# Fitting a minibinder to a methyltransferase domain

The surface this binder covers is made mostly of loops, with a few short helical stretches and strands alongside them. It belongs to a methyltransferase type 11 domain-containing protein from Alphaproteobacteria. Nothing here is measured: the structures are models, and every effect on binding is a computational judgement of the modelled interface.

Target sequence: MDATNTPNPADDSAPAAAVCEVLHVGCGPARKAHMPAAFHGDDWREVRCDIDETAEPDIVANMMDLGVIADGRFDAVYSSHNIEHVFAHEVPVVLREFARVLKDDGVLVITCPDVQSLGAALAAGHLVEPLYQSAAGPISAVDILWGHRASIAAGKVYMAHKCGFTGQVLVDTLVQSGFARAACAQQAGAFALWAVATKAEASPEQLEALRRRYLPC

Starting binder, 69 residues: MSKKDFPKLTDKQVEALEKAIDYLLENGKMTSEQLAQEFANGIEDAPFEQYAKFFKEQYGVDLYELEKQ

In silico complex, binder last:
Amino acid sequence: MDATNTPNPADDSAPAAAVCEVLHVGCGPARKAHMPAAFHGDDWREVRCDIDETAEPDIVANMMDLGVIADGRFDAVYSSHNIEHVFAHEVPVVLREFARVLKDDGVLVITCPDVQSLGAALAAGHLVEPLYQSAAGPISAVDILWGHRASIAAGKVYMAHKCGFTGQVLVDTLVQSGFARAACAQQAGAFALWAVATKAEASPEQLEALRRRYLPC
Amino acid sequence: MSKKDFPKLTDKQVEALEKAIDYLLENGKMTSEQLAQEFANGIEDAPFEQYAKFFKEQYGVDLYELEKQ
């Protein structure tokens, strides 16, 4: 349906199917196809949010202050590798804003670096040795801990990481910041955490179903 | 994706990268989660030669051939 079409005025069929909306906070150049597969269907509409207007988001806003967005607006919030770029004391401010803009039955899906997964490399003294190759070049433990060195050296100081998480820290922080339940998984080989969190109470079975639906691991 | 997102690339190079990513996602050869990791790693800061090497080695996709389209 393009923007110039209007509904058939004689239509007596069932109401148009509801489209769920996901707020993609800190979206950068990423788009709907870059989100978890759960969001790819035509039953989801991405609303892009970023502080940087050059990313051409739908909403230009700081994730610590989403005041332009009404309470209970979205079915989901998605944030990929953004929460580590605020200081630890600012994290609850961000997460309470995510909770505020979510509907009562809404979900947060969030991913960030996993500091715990670096433990073996750090214990062996491997801080700058490459752990894997990426499109941006080799990635070492130092890049995961403190931000991508090459980007920072090129002047992108906002890429620096200001805090870090383990799975338990992420879950505890979520449940202390406006969410009733959270499930977290480590993404093997990626040095990343994934979590799904709910505002409403959820049984263990409901939480596991959300984990299976929204998380890659 | 646009030239603004990838300041070291020409418009044709951005187009080639976008075609490669779309192809890999559509055919299940790259996951959205792998792509999210690449954005976290600052994918937009690399020169085209680095992308070309990575996509060829990792996925068997030749970005130089796509650029010629």
């Amino acid at each position: 349906m393009d923007a110039t079409n209007t509904p058939n005025p004689a239509d007596d069929s069932a109401p148009a199917a509801a489209v769920c909306e996901v707020l993609h906070v800190g979206c950068g150049p990423a788009r709907k196809a870059h989100m978890p597969a759960a969001f790819h269907g035509d039953d989801w509409r991405e609303v892009r949010c970023d502080i940087d207007e050059t990313a051409e988001p739908d909403i230009v806003a700081n994730m610590m202050d989403l005041g332009v967005i009404a309470d209970g607006r979205f079915d989901a919030v998605y944030s990929s590798h953004n929460i580590e770029h605020v200081f630890a004391h600012e994290v609850p401010v961000v997460l309470r804003e995510f909770a505020r803009v979510l509907k009562d039955d809404g979900v947060l899906v969030i991913t960030c670096p996993d500091v715990q997964s670096l433990g073996a490399a750090l214990a062996a003294g491997h801080l700058v040795e490459p752990l894997y190759q990426s499109a941006a070049g080799p990635i070492s433990a130092v890049d995961i801990l403190w931000g991508h060195r090459a980007s920072i050296a090129a002047g992108k100081v906002y890429m620096a990481h200001k805090c870090g998480f383990t799975g338990q820290v992420l879950v505890d922080t979520l449940v202390q910041s406006g969410f009733a339940r959270a499930a977290c998984a480590q993404q093997a080989g990626a040095f990343a955490l994934w979590a799904v969190a709910t505002k409403a109470e959820a049984s263990p079975e409901q939480l596991e179903a959300l984990r299976r639906r929204y998380l890659p691991c | 994706m646009s030239k603004k997102d990838f300041p070291k690339l020409t418009d044709k190079q951005v187009e080639a990268l976008e075609k490669a990513i779309d192809y890999l996602l559509e055919n299940g050869k790259m996951t959205s989660e792998q792509l999210a990791q690449e954005f976290a790693n600052g994918i937009e800061d690399a020169p085209f030669e680095q992308y070309a090497k990575f996509f060829k080695e990792q996925y068997g996709v030749d970005l130089y051939e796509l650029e010629k389209q």

The binder's second helix lies across the site, flanked by its N-terminal loop, a connecting loop and its third helix. All mutations are in the binder. Each mutant is made from, and compared with, the working design, meaning the best one so far.

## The connecting loop and third helix

What does E44A do in the loop after the binder's second helix?

Prediction: binding is about the same. Glu44 only grazes target Lys156, while Ala44 rests against target His148 in a different binding pose. The glutamate appears dispensable, but alanine brings no advantage and is not kept.

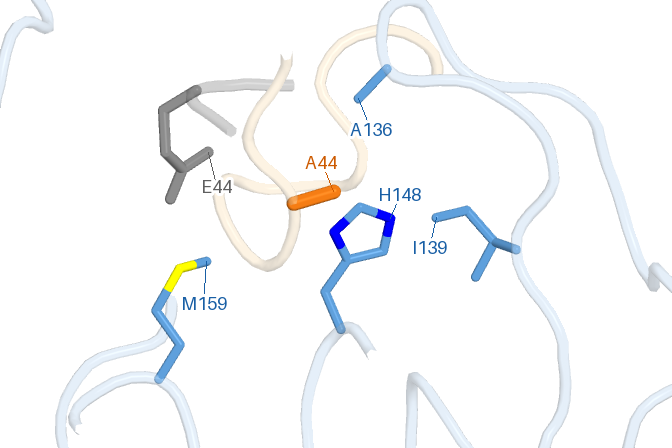
E44A near target Ala136, Ile139, His148 and Met159, with the old binder laid onto the new pose; the old side chain is gray, the new one orange and the target's residues blue. The close-ups each come from a single predicted structure, whose polar contacts are dashed; a bond that most other predictions lack is treated as absent in the text.

How does the third helix take F54Q?

Prediction: binding is much weaker. Phe54 lies against target Ser134 and Ala135, and with glutamine there the binder has no reliable modelled placement. A flexible polar side chain is probably a poor substitute for a flat ring covering these small residues. Phe54 stays.

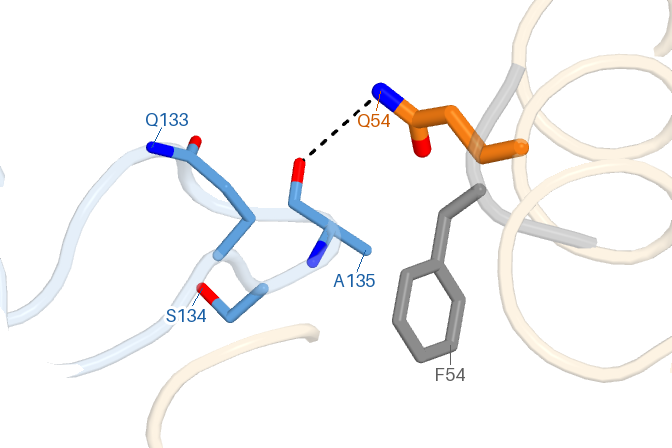
F54Q beside target Gln133, Ser134 and Ala135.

What about F54Y at the same position?

Prediction: binding is stronger. Tyr54 covers target Ser134 and Ala135 just as phenylalanine does. Together with the glutamine mutant, this suggests that the position favors an aromatic ring, although no new contact explains the benefit of the hydroxyl. F54Y joins the working design.

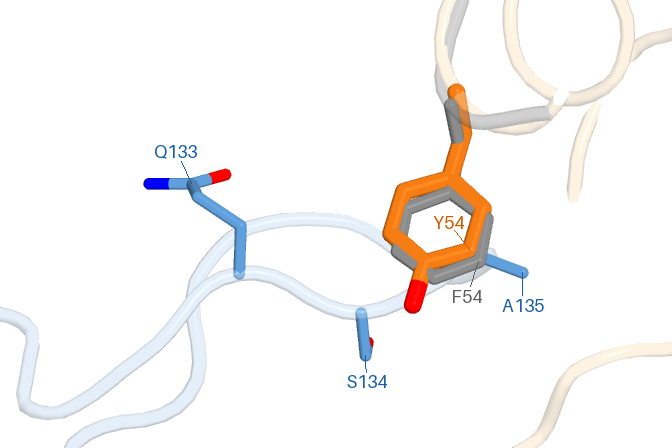
F54Y beside target Gln133, Ser134 and Ala135.

## Position 32 and the binder's loops

What happens with S32W, at the start of the second helix?

Prediction: the mutation weakens binding. Ser32 touches target His34 and hydrogen-bonds to the backbone of target Met35. Trp32 gives up those interactions and spreads across target Met35, Pro36, Ala37, Trp194 and Pro216. Broader contact evidently does not guarantee a better fit, and the contacts alone do not settle why. Serine is retained.

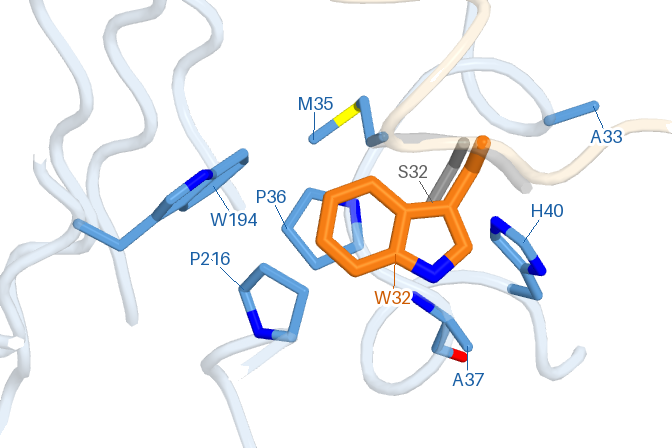
S32W among target residues including Met35, Pro36, Ala37, Trp194 and Pro216.

How does K4L+G42D, with a mutation in each loop, compare?

Prediction: binding falls sharply, and the model cannot place the binder with confidence. Leucine cannot make the salt bridge that Lys4 forms with target Glu56. Gly42 sits lightly against target Ala136, Ser151 and Met159, where aspartate would add both bulk and charge. Either mutation could be responsible, and neither is kept.

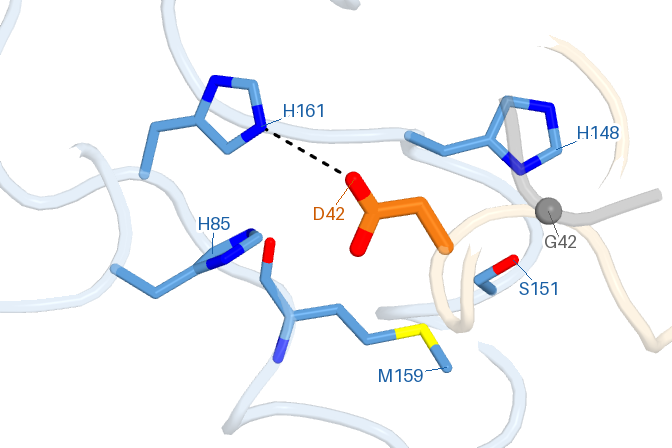
G42D near target His85, His148, Ser151, Met159 and His161.

What follows from K4Q+F6G, both in the N-terminal loop?

Prediction: binding is far weaker. Gln4 has no lasting target contact in place of the salt bridge to target Glu56. Phe6 brushes target Pro29, whereas Gly6 ends up grazing target Lys156 in a shifted pose. Binder Met1 and Asp5 also leave target His34 and Pro29, while the second helix picks up target Gln187, Gly189 and Ala190. The loop seems to have lost its mooring, though the two mutations cannot be judged separately. Both are dropped.

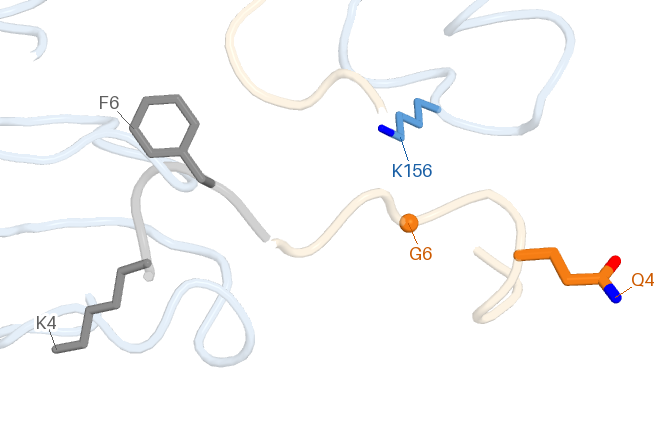
K4Q+F6G with target Lys156, the old binder laid onto the new pose.

## Around target His81, Tyr132 and Ala135

What is the effect of N41D, at the end of the second helix?

Prediction: binding is greatly weakened. Asn41 hydrogen-bonds to target Tyr132, nestles against target Ser134 and Ile139, and uses its backbone to bond with target His148. Asp41 makes only glancing contact with target His81, Tyr132 and Ile139, and the binder shifts, losing its N-terminal contacts. Aspartate has nearly the same shape, so the likely problem is a charge in an enclosed spot, or the loss of the amide's hydrogen-bond donor. Asn41 remains.

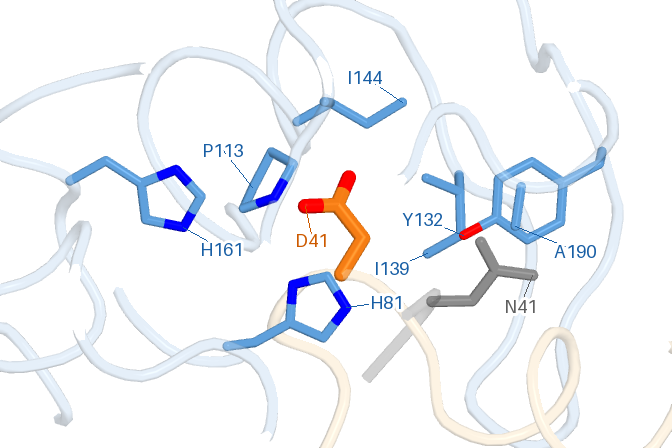
N41D near target residues including His81, Tyr132 and Ile139, with the old binder laid onto the new pose.

Next door, what comes of A40H?

Prediction: binding is much weaker. Ala40 sits directly against target His81, and the histidine mutant finds no dependable pose. There is probably room for a methyl group here but not for a ring, so alanine stays.

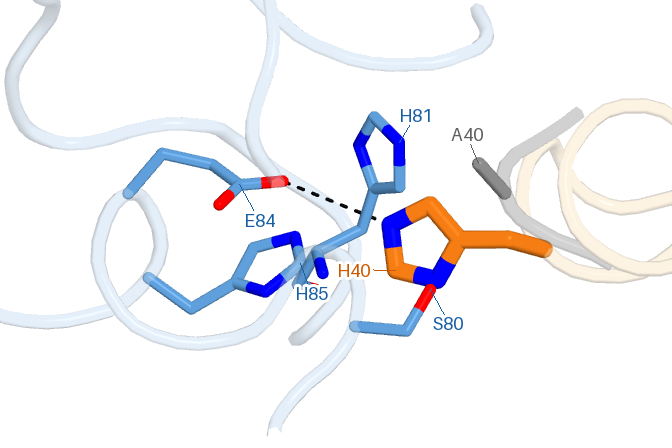
A40H beside target Ser80, His81, Glu84 and His85.

How does Q50H fare in the third helix?

Prediction: the mutation severely weakens binding. Gln50 hydrogen-bonds to the backbone of target Ala135 and Ala136, and with His50 the binder's position becomes uncertain. Histidine can form hydrogen bonds too, but its rigid ring probably cannot match the reach and angles of the glutamine amide. The mutation is set aside.

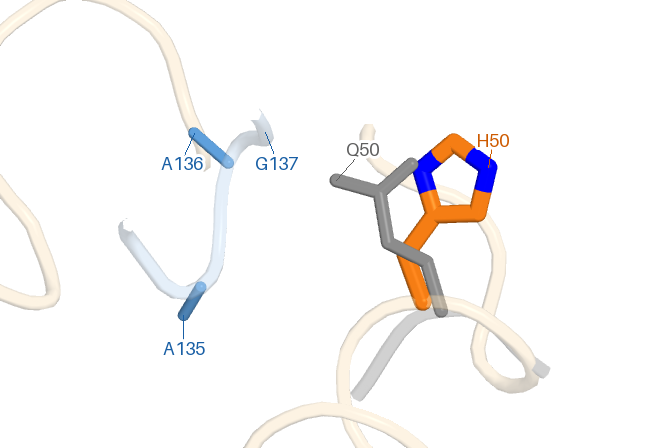
Q50H by target Ala135, Ala136 and Gly137, with the mutant laid onto the earlier design's pose.

What does A36G change, midway along the second helix?

Prediction: binding drops steeply. Ala36 makes only light contact with target Tyr78, Ser80 and His81. Gly36 instead grazes target Gln187 and Ala190 as the binder shifts, and binder Met1, Lys4 and Asp5 lose their partners. Alanine may help seat the helix, and glycine also tends to destabilize helices, so even a lightly touching residue can matter. Ala36 is kept.

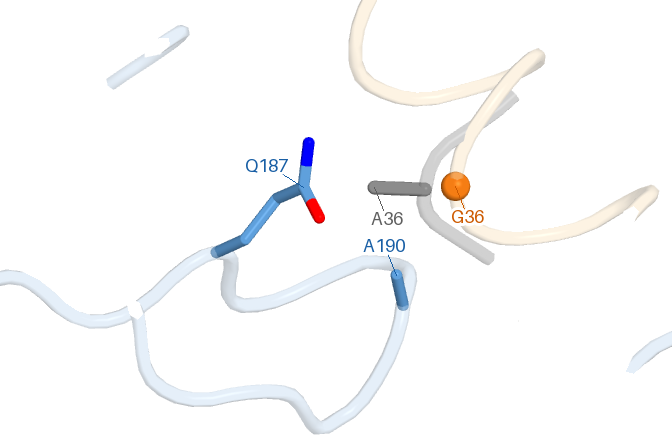
A36G near target Gln187 and Ala190, with the old binder laid onto the new pose.

And what of its neighbor, with Q37I?

Prediction: binding is far weaker. Gln37 hydrogen-bonds to target Tyr132, while the isoleucine mutant has no convincing placement. A branched hydrocarbon cannot supply that bond, which suggests that the position needs specific polar chemistry. Glutamine stays.

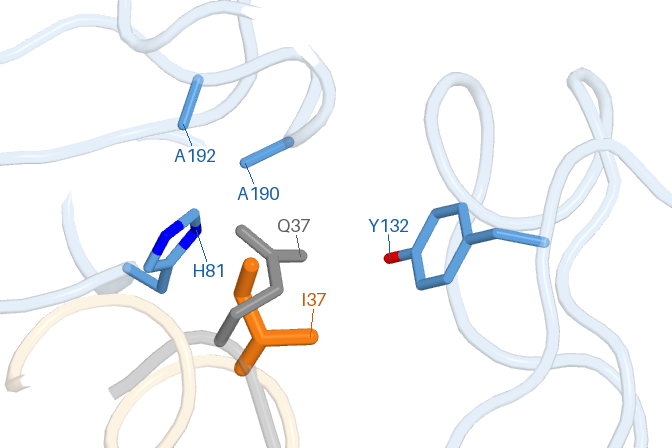
Q37I near target His81, Tyr132, Ala190 and Ala192, with the mutant laid onto the earlier design's pose.

## The second helix and its flanking loops

How does the pair K4V+A36S turn out?

Prediction: binding is weaker. Val4 has no salt bridge to target Glu56 and only skims target Ala153 and Ala154. Ser36 moves from the vicinity of target Tyr78, Ser80 and His81 to lie against target Trp194 and Pro216. In this shifted pose, binder Ile21 gains target Ala33 and His34, but Met1 and Asp5 lose their contacts and Ser32 loses its hydrogen bond. The cost cannot be assigned to either mutation, and the pair is discarded.

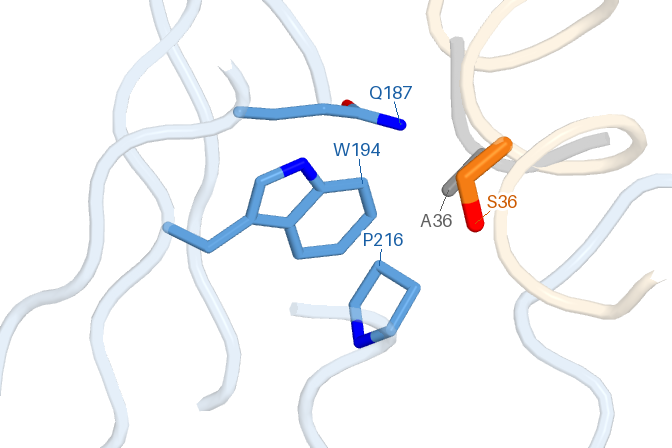
A36S near target Gln187, Trp194 and Pro216, with the old binder laid onto the new pose.

What does D45L do in the connecting loop?

Prediction: the mutation weakens binding. Asp45 hydrogen-bonds to target Ser151 and forms a salt bridge with target Lys156. Leu45 still touches both residues but can make neither bond, and binder Asn41 slips off target Ser134. Contact alone seems not to replace polar pairing here, so aspartate remains.

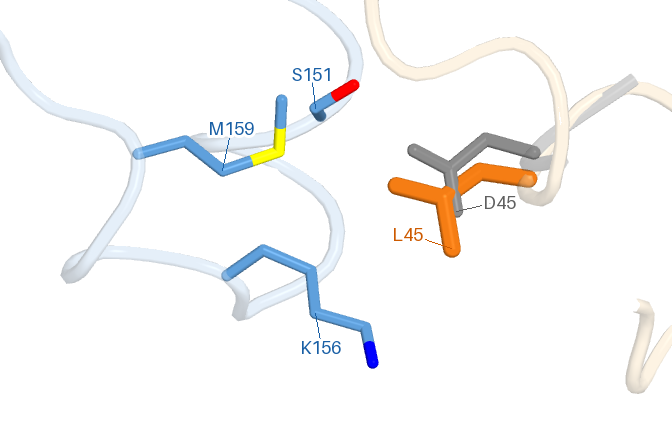
D45L beside target Ser151, Lys156 and Met159.

Back on the second helix, what is the result of Q37E?

Prediction: binding is much weaker. In place of the Gln37 hydrogen bond to target Tyr132, the model offers no trustworthy pose at all. Glutamate matches glutamine in size but is charged and lacks its donor group. Since isoleucine also fares badly, the neutral amide appears to be what suits this spot, and Gln37 stays.

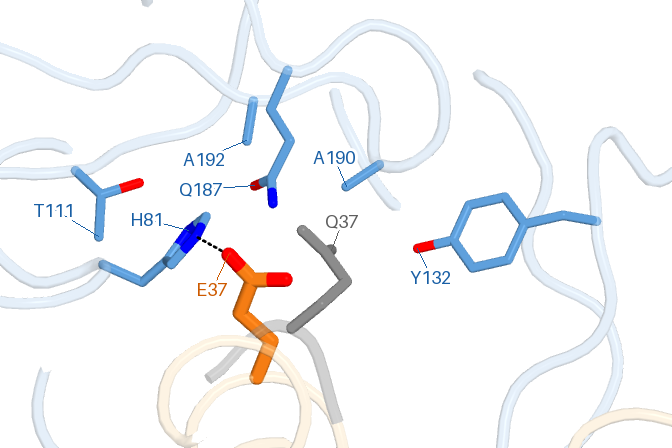
Q37E among target residues including His81, Tyr132, Gln187 and Ala190.

## The edges of the interface

What happens when D5F+S32Y changes the N-terminal loop and second helix together?

Prediction: binding is stronger. Asp5 touches only target Pro29, whereas Phe5 lies across target Gly28, Pro29, Thr54 and Ala55 and makes a backbone-to-backbone hydrogen bond with Thr54. Tyr32 gives up serine's bond to the target Met35 backbone but covers target His34, Met35, Pro36 and His40. Binder Ser2, Phe6 and Glu18 also gain contacts, with target Ala55, Pro29 and His34 respectively.

Rings plausibly suit these proline-containing patches. However, tryptophan alone at position 32 is predicted to weaken binding, and neither new mutation is tried by itself, so the credit belongs to the pair. Both enter the working design.

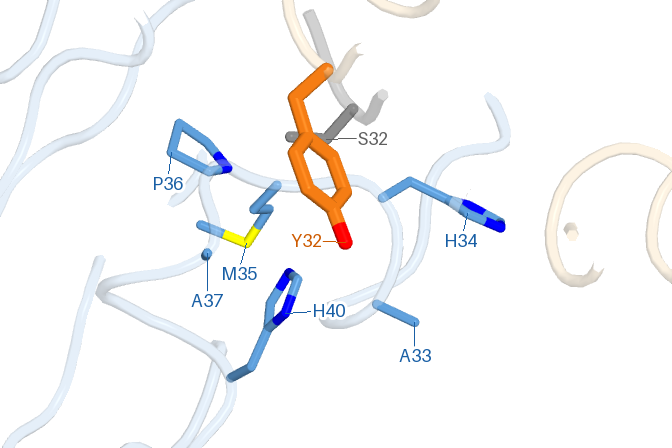
S32Y beside target Ala33, His34, Met35, Pro36, Ala37 and His40.

How does the third helix respond to Y51L?

Prediction: the mutation strengthens binding. Leu51 rests on target Ala135, as Tyr51 does. Elsewhere, binder Tyr32 trades target His34 and His40 for Trp194 and Pro216, and binder Ala36 loses contact with Trp194. The smaller side chain may let the binder settle differently, but the local contact does not explain the gain. Y51L is carried forward.

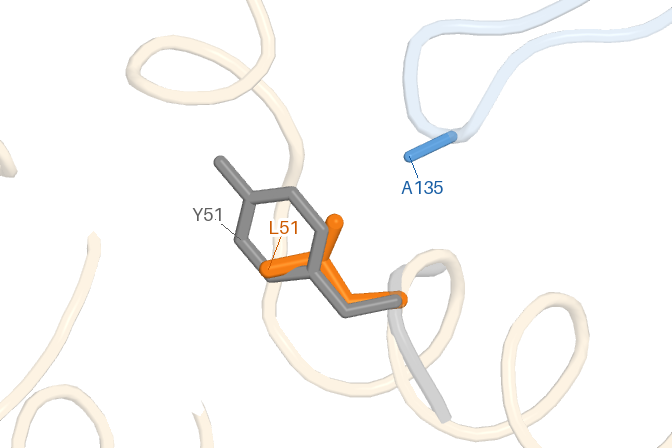
Y51L beside target Ala135.

What about D45E in the connecting loop?

Prediction: binding is essentially unchanged. Glu45 keeps the salt bridge to target Lys156 and touches target Ser151 without aspartate's hydrogen bond. Set beside the leucine mutant, this suggests that the negative charge matters more than that bond. The working design keeps Asp45.

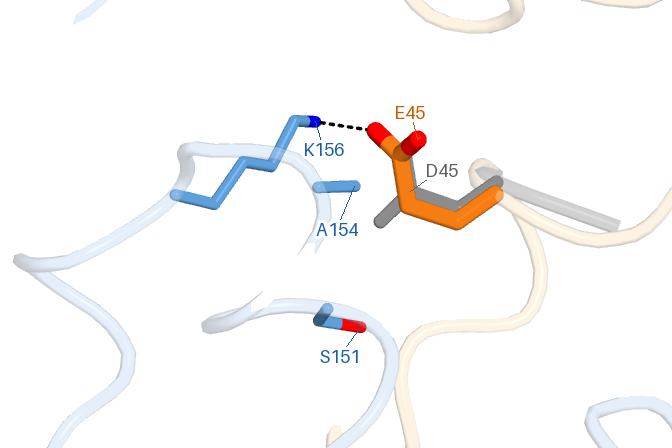
D45E beside target Ser151, Ala154 and Lys156.

## The assembled interface

The best design carries D5F+S32Y+Y51L+F54Y. Its interface is modelled with confidence, and its predicted binding is much stronger than that of the starting binder.

Final sequence: MSKKFFPKLTDKQVEALEKAIDYLLENGKMTYEQLAQEFANGIEDAPFEQLAKYFKEQYGVDLYELEKQ

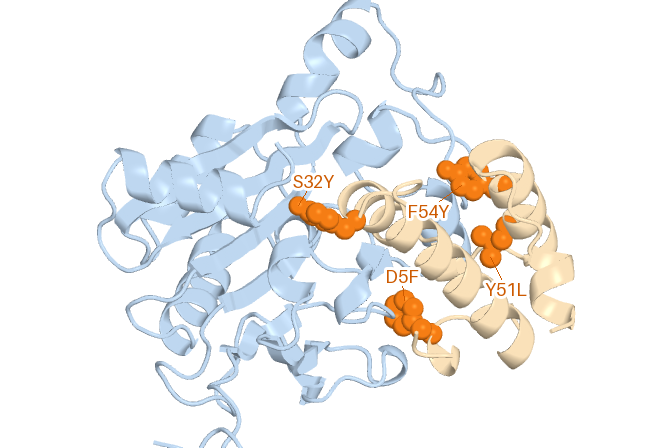
The whole final complex, with the target pale blue, the binder pale orange and the side chains that differ from the start shown as orange spheres.

## What this target wants

At the center, the predictions favor neutral amides: binder Gln37 and Asn41 bonded to target Tyr132, and Gln50 bonded to the backbone of target Ala135 and Ala136. They also favor alanine at binder positions 36 and 40, near target His81.

Around target Ser134 and Ala135, the preferred cover is an aromatic ring at binder position 54, with tyrosine ahead of phenylalanine, and leucine at 51. Target Lys156 is best met by an acid at position 45, either aspartate or glutamate. Binder Phe5 and Tyr32 are favored as a pair, lying over the patches around target Pro29 and Pro36.

The predictions argue against acids at binder positions 37 and 41, isoleucine at 37, leucine at 45, histidine at 40 or 50, glycine at 36, glutamine at 54 and tryptophan at 32. Every mutant that replaces Lys4 also has weaker predicted binding, but each carries a second mutation, and Lys4 contacts target Thr54 rather than Glu56 in the final model, so the value of its salt bridge remains unproven.